# Side-chain swaps in a minibinder against a DUF5611 protein

The target was a DUF5611 domain-containing protein, and the sequence used may represent a single domain of it. The binding site spanned strands, helices and adjoining loops. The binder was an 80-residue minibinder with three helices.

Target sequence: MARDYPVKKGIDISLEAIATKCREFSGDVKVSQKSVTLAIPGIKRLEISINGKNLAIETENDTDFKDFAQTIKIYNNLVESITGYSSKERKKKFGKI

Starting binder sequence: NEEGGDSPEVVREKLRIINEVIDTAPNVWLEIGEPSPEIQRILDLAQEAKAQVGRNSALFARLLREYRRFLAWVRRLRAQ

Predicted structure:
Amino acid sequence: MARDYPVKKGIDISLEAIATKCREFSGDVKVSQKSVTLAIPGIKRLEISINGKNLAIETENDTDFKDFAQTIKIYNNLVESITGYSSKERKKKFGKI
Amino acid sequence: NEEGGDSPEVVREKLRIINEVIDTAPNVWLEIGEPSPEIQRILDLAQEAKAQVGRNSALFARLLREYRRFLAWVRRLRAQ
């Protein structure tokens, strides 16, 4: 399932910059021509691509992983790192789920 | 004797529904991006129902009730 995320002004959303930030979350970050791909606990495949001024994130969940609350925490930290907005900031500024 | 045991067709249909919960609830959780003990409980219930599919109709019935409430909540959330 893919989600589209706004990016704070001044944030570098080149695939190289995204991959550098993602390497703080996983030791096995793959960079292709169109996307950055990694895994985190609870998500087997997390794929980030550029969508205009936004980032599109697609996830394939690990349905055997039992602590999805941990997954949410890691995911939120990752999205904040690459976009510059926390989950709370996104709700305040953009108002929609 | 599993007199209360479900037929293979019923088991397949129940598994389809259980797996739908297991796929849907985490994606909603990623969408809301906040701690949700309610979603965790639904996921735990779905895993329990999966482990006992075909031999615990009460557990499956409870999952259906909770999932229906969850979907209604998701619809309201998205309509804001």
């Amino acid at each position: 399932m893919a989600r589209d995320y706004p990016v704070k002004k001044g944030i570098d959303i080149s695939l190289e910059a995204i991959a550098t930030k993602c390497r703080e979350f996983s030791g096995d970050v793959k960079v292709s021509q169109k996307s950055v791909t990694l895994a985190i606990p609870g998500i087997k495949r997390l794929e980030i691509s550029i969508n205009g001024k936004n980032l599109a994130i697609e996830t394939e969940n690990d349905t055997d992983f039992k602590d999805f609350a941990q997954t949410i925490k890691i995911y939120n930290n990752l999205v904040e790192s690459i976009t510059g907005y926390s989950s709370k900031e996104r709700k305040k500024k953009f108002g929609k789920i | 004797n599993e007199e209360g045991g479900d037929s293979p067709e019923v088991v397949r249909e129940k598994l389809r529904i259980i797996n739908e919960v297991i796929d849907t609830a985490p994606n909603v959780w990623l969408e809301i991006g906040e701690p949700s003990p309610e979603i965790q409980r639904i996921l735990d219930l779905a895993q329990e129902a999966k482990a006992q599919v075909g031999r615990n109709s009460a557990l499956f019935a409870r999952l259906l009730r909770e999932y229906r409430r969850f979907l209604a909540w998701v619809r309201r959330l998205r309509a804001q």

At the start, binder helix 1 supplied most of the interface. Its P26, W29 and L30 lay against a largely hydrophobic patch around target F68, I72 and Y75, with polar contacts on either side. All structures and binding outcomes here were computed, not measured. Each trial applied swaps to the best design so far, called the working design.

## Trial 1: L30->E/Q47->M

The predicted effect of L30->E/Q47->M was strongly unfavorable for binding. Binder L30 had nestled among target R3, I43, T59, F68, I72 and Y75, while binder Q47 had hydrogen-bonded to the target T63 backbone. The variant could not be placed reliably. Burying a charge at position 30 was a plausible cause, although neither swap was tested alone.

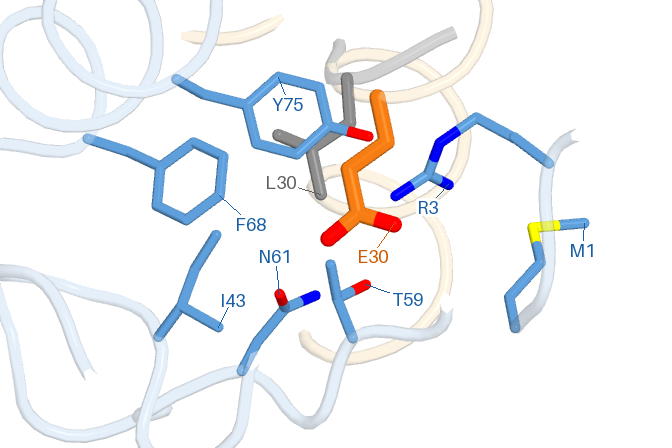
L30->E overlaid on the earlier pose near target I43, F68 and Y75, with the old side chain gray, the new one orange and target residues blue. The close-ups each come from a single predicted structure, whose polar contacts are dashed; the text follows the consensus of the predictions, so the two can differ.

## Trial 2: L30->Q/E31->L

With L30->Q/E31->L present, the binder's hold was predicted to loosen sharply. Binder E31 had rested against target I97, but the variant's binding geometry was too uncertain to assign new contacts. Glutamine is uncharged, which suggested that even neutral polarity suited the pocket around binder position 30 poorly.

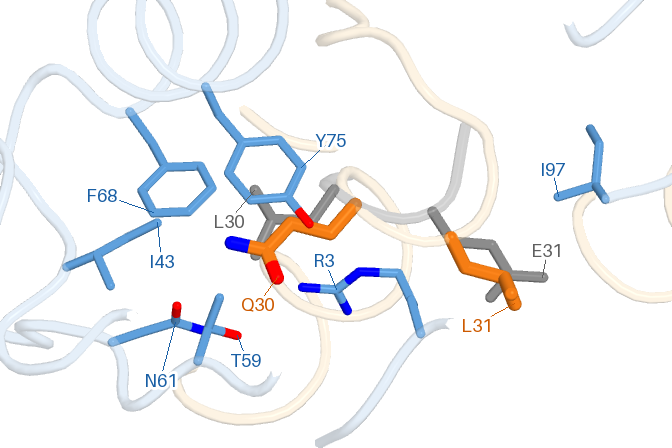
L30->Q/E31->L overlaid on the earlier pose near target I43, F68, Y75 and I97.

## Trial 3: P26->V/Q47->R

Carrying P26->V/Q47->R, the modelled complex appeared far more stable, and this variant became the working design. Binder V26 kept proline's contact with target F68 and also reached N61. Binder R47 gave up a hydrogen bond and only grazed target F65 and K66. Elsewhere, binder N19 engaged target T63 and binder I22 reached target F68, while binder L30 and G33 lost target F68 and S87, respectively. Removing a proline may have regularized helix 1, but that contribution was not isolated.

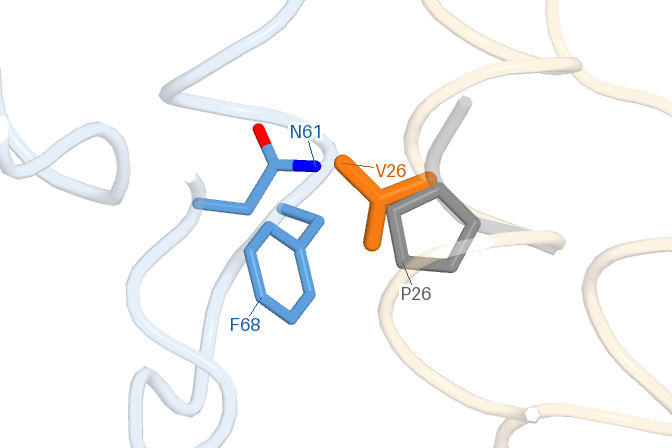
P26->V beside target N61 and F68.

## Trial 4: D23->S/R47->Q

D23->S/R47->Q yielded a binder predicted to grip about as firmly as the working design, and it was not adopted. Binder S23 preserved aspartate's hydrogen bond to target N61 and added one through its backbone. Binder Q47, like arginine, merely brushed the target, so little changed at the interface.

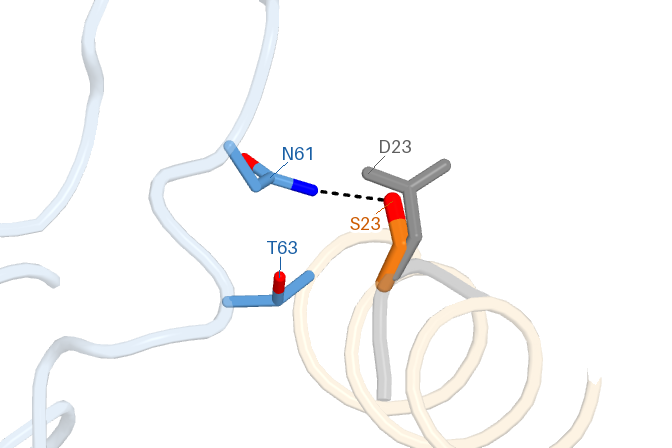
D23->S beside target N61 and T63.

## Trial 5: D23->F/V26->K/E31->D/R47->G

The computed effect of D23->F/V26->K/E31->D/R47->G was highly unfavorable. Binder F23 replaced the hydrogen bond to target N61 with packing, and binder G47 made no lasting contact. Binder K26 bonded to the backbone of target D62 and F65, and binder D31 paired with target R3, but binder I22 lost target F68. The new polar contacts may not have repaid the cost of placing lysine against an aromatic ring and glycine within a helix.

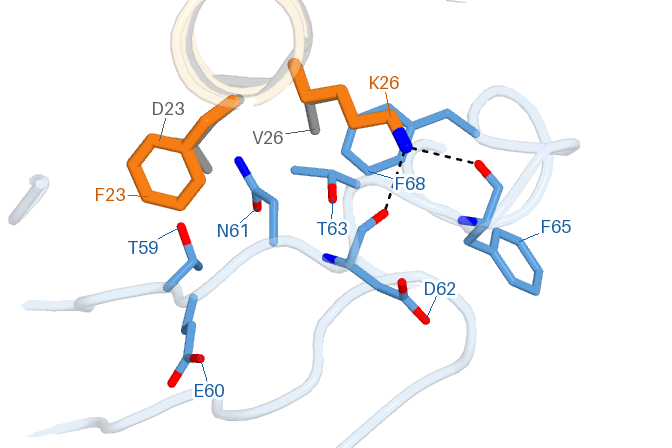
V26->K and D23->F among target E60, N61, D62, F65 and F68.

## Trial 6: N19->L/E31->W/I32->L/G33->S

With N19->L/E31->W/I32->L/G33->S in place, the predicted hold stayed about the same, and the working design was retained. Binder L19 lost the hydrogen bond to target T63, whereas the backbones of binder L32 and S33 gained bonds to target K91 and S87. Binder W31 lay against target I97 as glutamate had. Gains and losses may have cancelled.

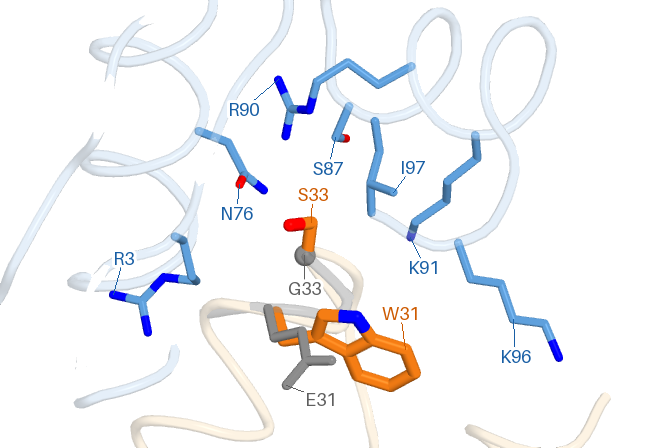
G33->S and E31->W near target N76, S87, K91 and I97.

## Trial 7: I22->A/E31->R/G33->A/R47->P

Carrying I22->A/E31->R/G33->A/R47->P, the modelled complex appeared less stable. Binder A22 still touched target T63 but no longer reached F68. Binder R31 added contact with target R3, and binder A33 kept the backbone bond to target N76. Reduced hydrophobic packing and a proline in helix 2 were both plausible costs.

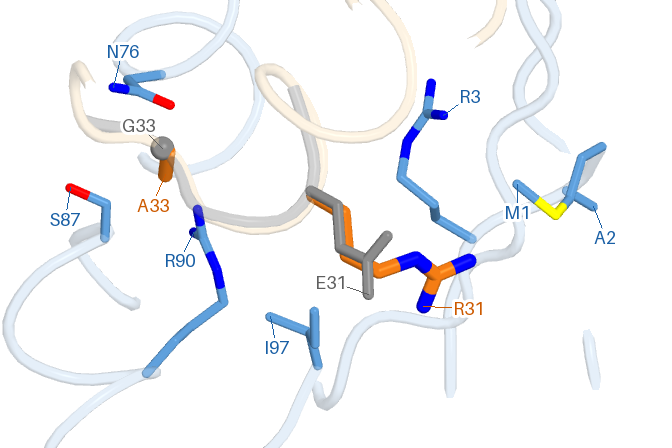
G33->A and E31->R near target R3, N76 and I97.

## Trial 8: D23->S/W29->F/L30->I/R47->W

D23->S/W29->F/L30->I/R47->W gave a binder expected to grip far less firmly. The smaller binder F29 lost target A69, and the beta-branched binder I30 lost target I43 and T59. Binder W47 spread along the target loop from T63 to K66, evidently without compensating. The central patch seemed to require a particular shape as well as hydrophobicity.

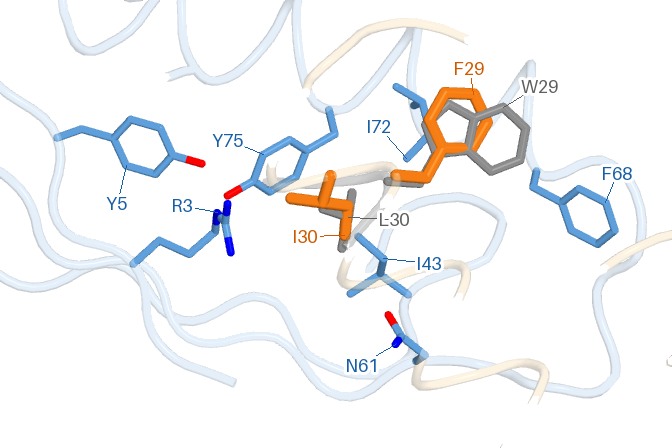
L30->I and W29->F against target I43, F68, I72 and Y75.

## Trial 9: N19->S/I22->L/E31->K/I32->F

The predicted effect of N19->S/I22->L/E31->K/I32->F was strongly unfavorable. The shorter binder S19 lost the hydrogen bond to target T63, and binder L22 lost target F68. Binder K31 and F32 both kept contact with target I97, and the phenylalanine also met target K91. The losses at binder positions 19 and 22 offered the most visible explanation.

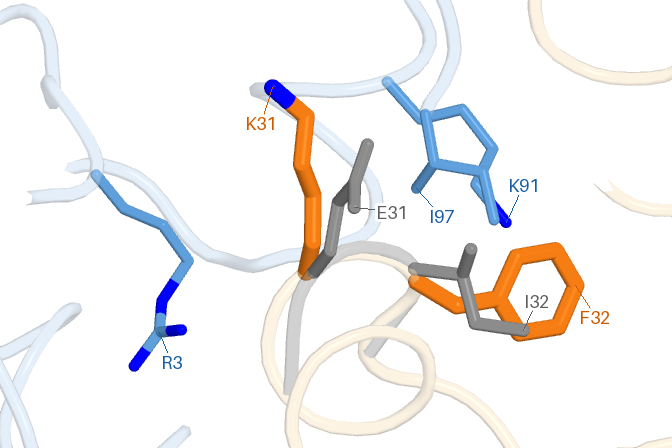
I32->F and E31->K near target R3, K91 and I97.

## Trial 10: L30->F/G33->R

With L30->F/G33->R present, the hold was predicted to loosen. Binder F30 lost target I43 and T59, perhaps because the ring could not fit where leucine had. Binder R33 bonded to the backbone of target G95, K96 and I97, but it lost the bond to target N76 and brought a positive charge close to target R90.

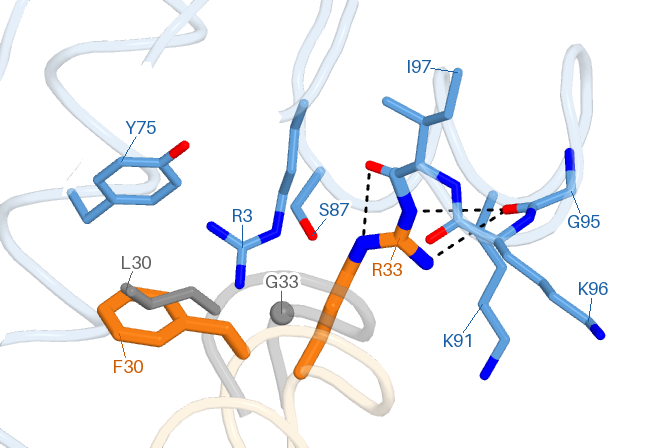
L30->F/G33->R with target R3, Y75, G95, K96 and I97.

## Trial 11: D23->S/L30->P/R47->Q/S57->A

Carrying D23->S/L30->P/R47->Q/S57->A, the computed complex appeared less stable. Binder P30 retained only target I72 and Y75, and binder G33 lost its bond to target N76, possibly because proline distorted the end of helix 1. Binder S23 made only glancing contact, binder Q47 bonded to target F65 and K66, and binder position 57 stayed outside the interface.

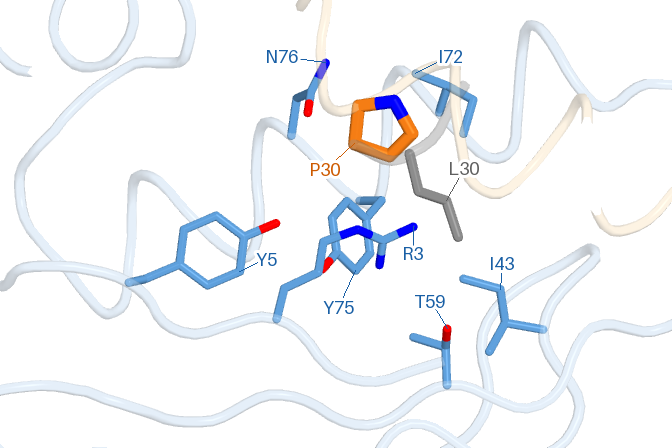
L30->P among target R3, I43, T59, I72 and Y75.

## Trial 12: D23->G/E31->D/K50->A/L77->T

D23->G/E31->D/K50->A/L77->T produced a binder with a far weaker predicted grip. It lost the hydrogen bond from binder D23 to target N61, the salt bridge from binder K50 to target D64, and the packing of binder L77 against target I97. A new salt bridge from binder D31 to target R3 apparently could not offset these scattered losses.

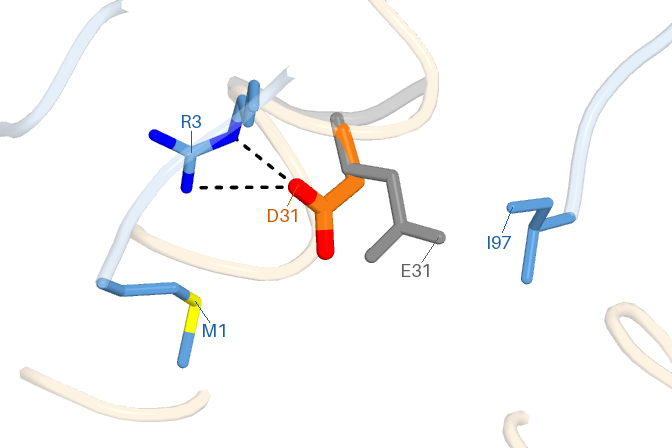
E31->D near target M1, R3 and I97.

## Trial 13: P8->E/D23->N/N27->D/R47->K

The computed effect of P8->E/D23->N/N27->D/R47->K was roughly neutral, and the swaps were not kept. Binder N23 and D27 each maintained a hydrogen bond to target N61, consistent with the similar shapes of asparagine and aspartate. Binder K47 bonded to the target K66 backbone, while binder position 8 remained out of contact.

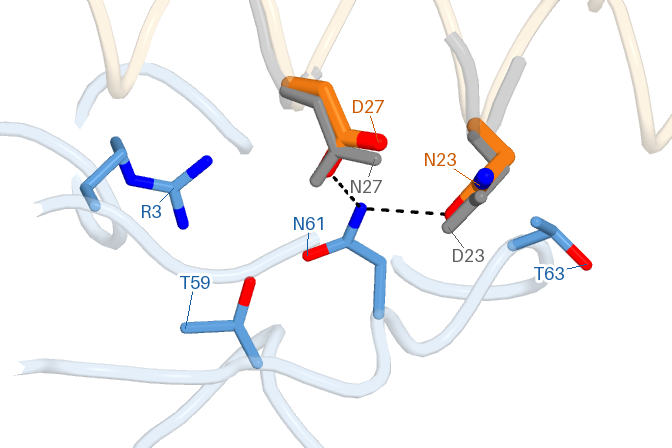
N27->D and D23->N near target R3, T59, N61 and T63.

## Trial 14: I22->L/K50->Y

With I22->L/K50->Y in place, the hold was expected to loosen greatly. Binder L22 again failed to reach target F68, and binder Y50 gave up the salt bridge to target D64 without finding another partner. Each loss echoed an earlier setback, in trials 9 and 12 respectively, although their shares could not be separated.

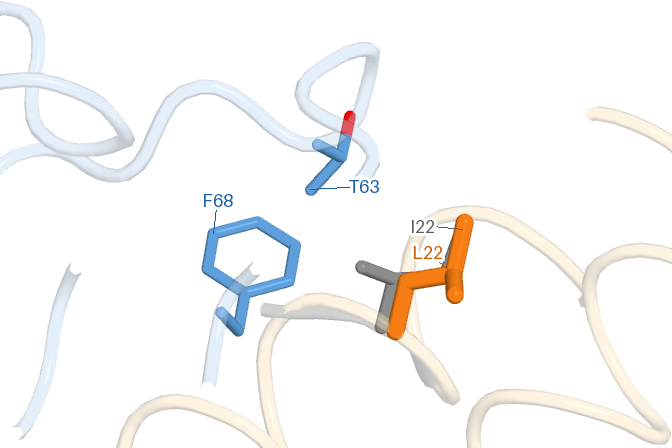
I22->L beside target T63 and F68.

## Trial 15: D23->S/N27->D

Carrying D23->S/N27->D, the modelled complex appeared about as stable as that of the working design, which was retained. Binder S23 and D27 both hydrogen-bonded to target N61, again suggesting that this residue accepted several small polar partners.

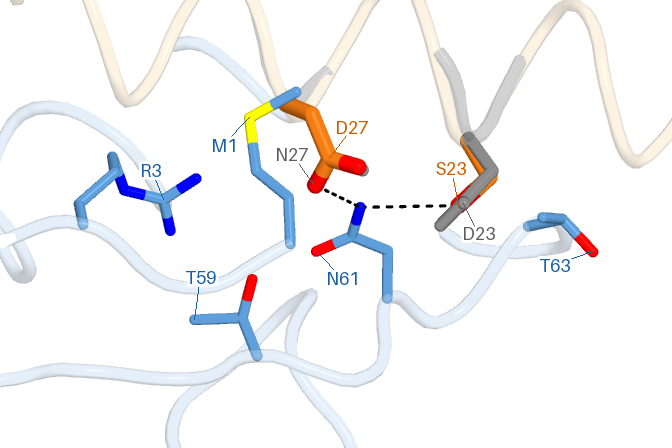
N27->D and D23->S near target M1, R3, N61 and T63.

## Trial 16: N27->D/I42->M/L43->I/R47->Q

N27->D/I42->M/L43->I/R47->Q yielded a binder predicted to grip more firmly, and it became the working design. Binder D27 kept its bond to target N61, touched target M1, and formed a salt bridge and a backbone hydrogen bond with target R3. Binder I43 reached target F68, binder Q47 bonded to the backbone of target F65 and K66, and binder M42 made no persistent contact. N27->D and R47->Q had each appeared in neutral variants, so the gain may have depended on the combination, perhaps through repacking of helix 2.

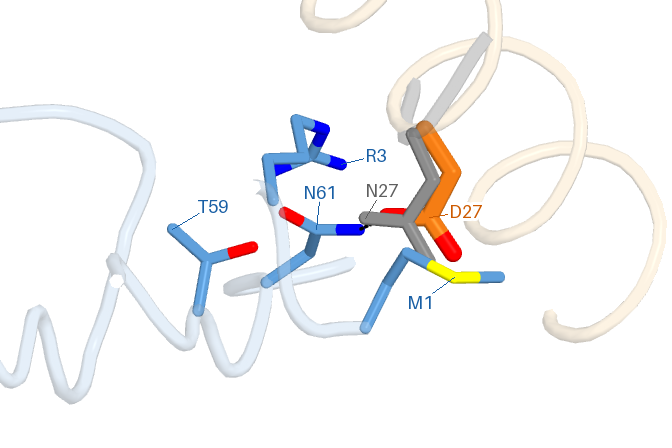
N27->D with target M1, R3, T59 and N61.

## The resulting design: P26->V/N27->D/I42->M/L43->I

The design from trial 16 was the best overall, with predicted binding far better than at the start. It combined V26 from trial 3 with D27, M42 and I43, while binder position 47 returned to its original glutamine.

Final binder sequence: NEEGGDSPEVVREKLRIINEVIDTAVDVWLEIGEPSPEIQRMIDLAQEAKAQVGRNSALFARLLREYRRFLAWVRRLRAQ

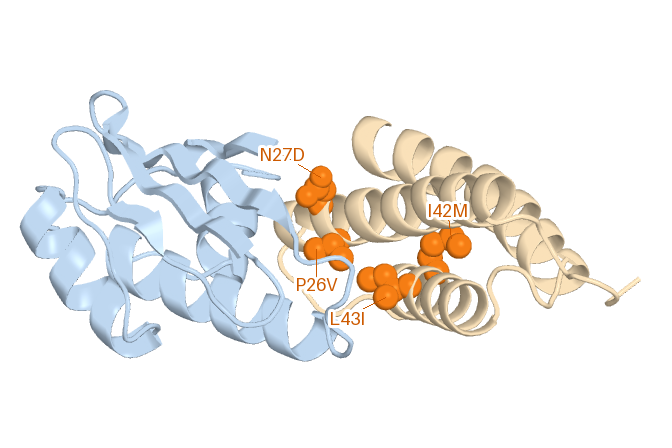
The final complex, with the target pale blue, the binder pale orange and the side chains changed by P26->V/N27->D/I42->M/L43->I as orange spheres.

## What the target wants from a binder

The predictions favored closely fitted hydrophobic side chains over target F68, I72 and Y75, supplied by binder I22, V26, W29, L30 and I43. Every variant that replaced binder L30 or I22 fared worse, even with an isomer, although other swaps always came along.

Around this core, the predictions favored small polar groups at binder positions 19, 23 and 27, facing target T63 and N61, with aspartate at 27 also able to pair with target R3. The best design retained salt bridges from binder K50 to target D64 and from binder E34 to target K91. Glycine or serine at binder position 33 allowed backbone bonds to target N76 and S87, and binder position 47 tolerated glutamine, arginine or lysine.

The predictions argued against polar, aromatic or beta-branched side chains at binder position 30, proline within the contacting stretches of helix, and removal of binder K50. Extra contacts at the rim generally did not rescue predicted binding once the central packing was disturbed.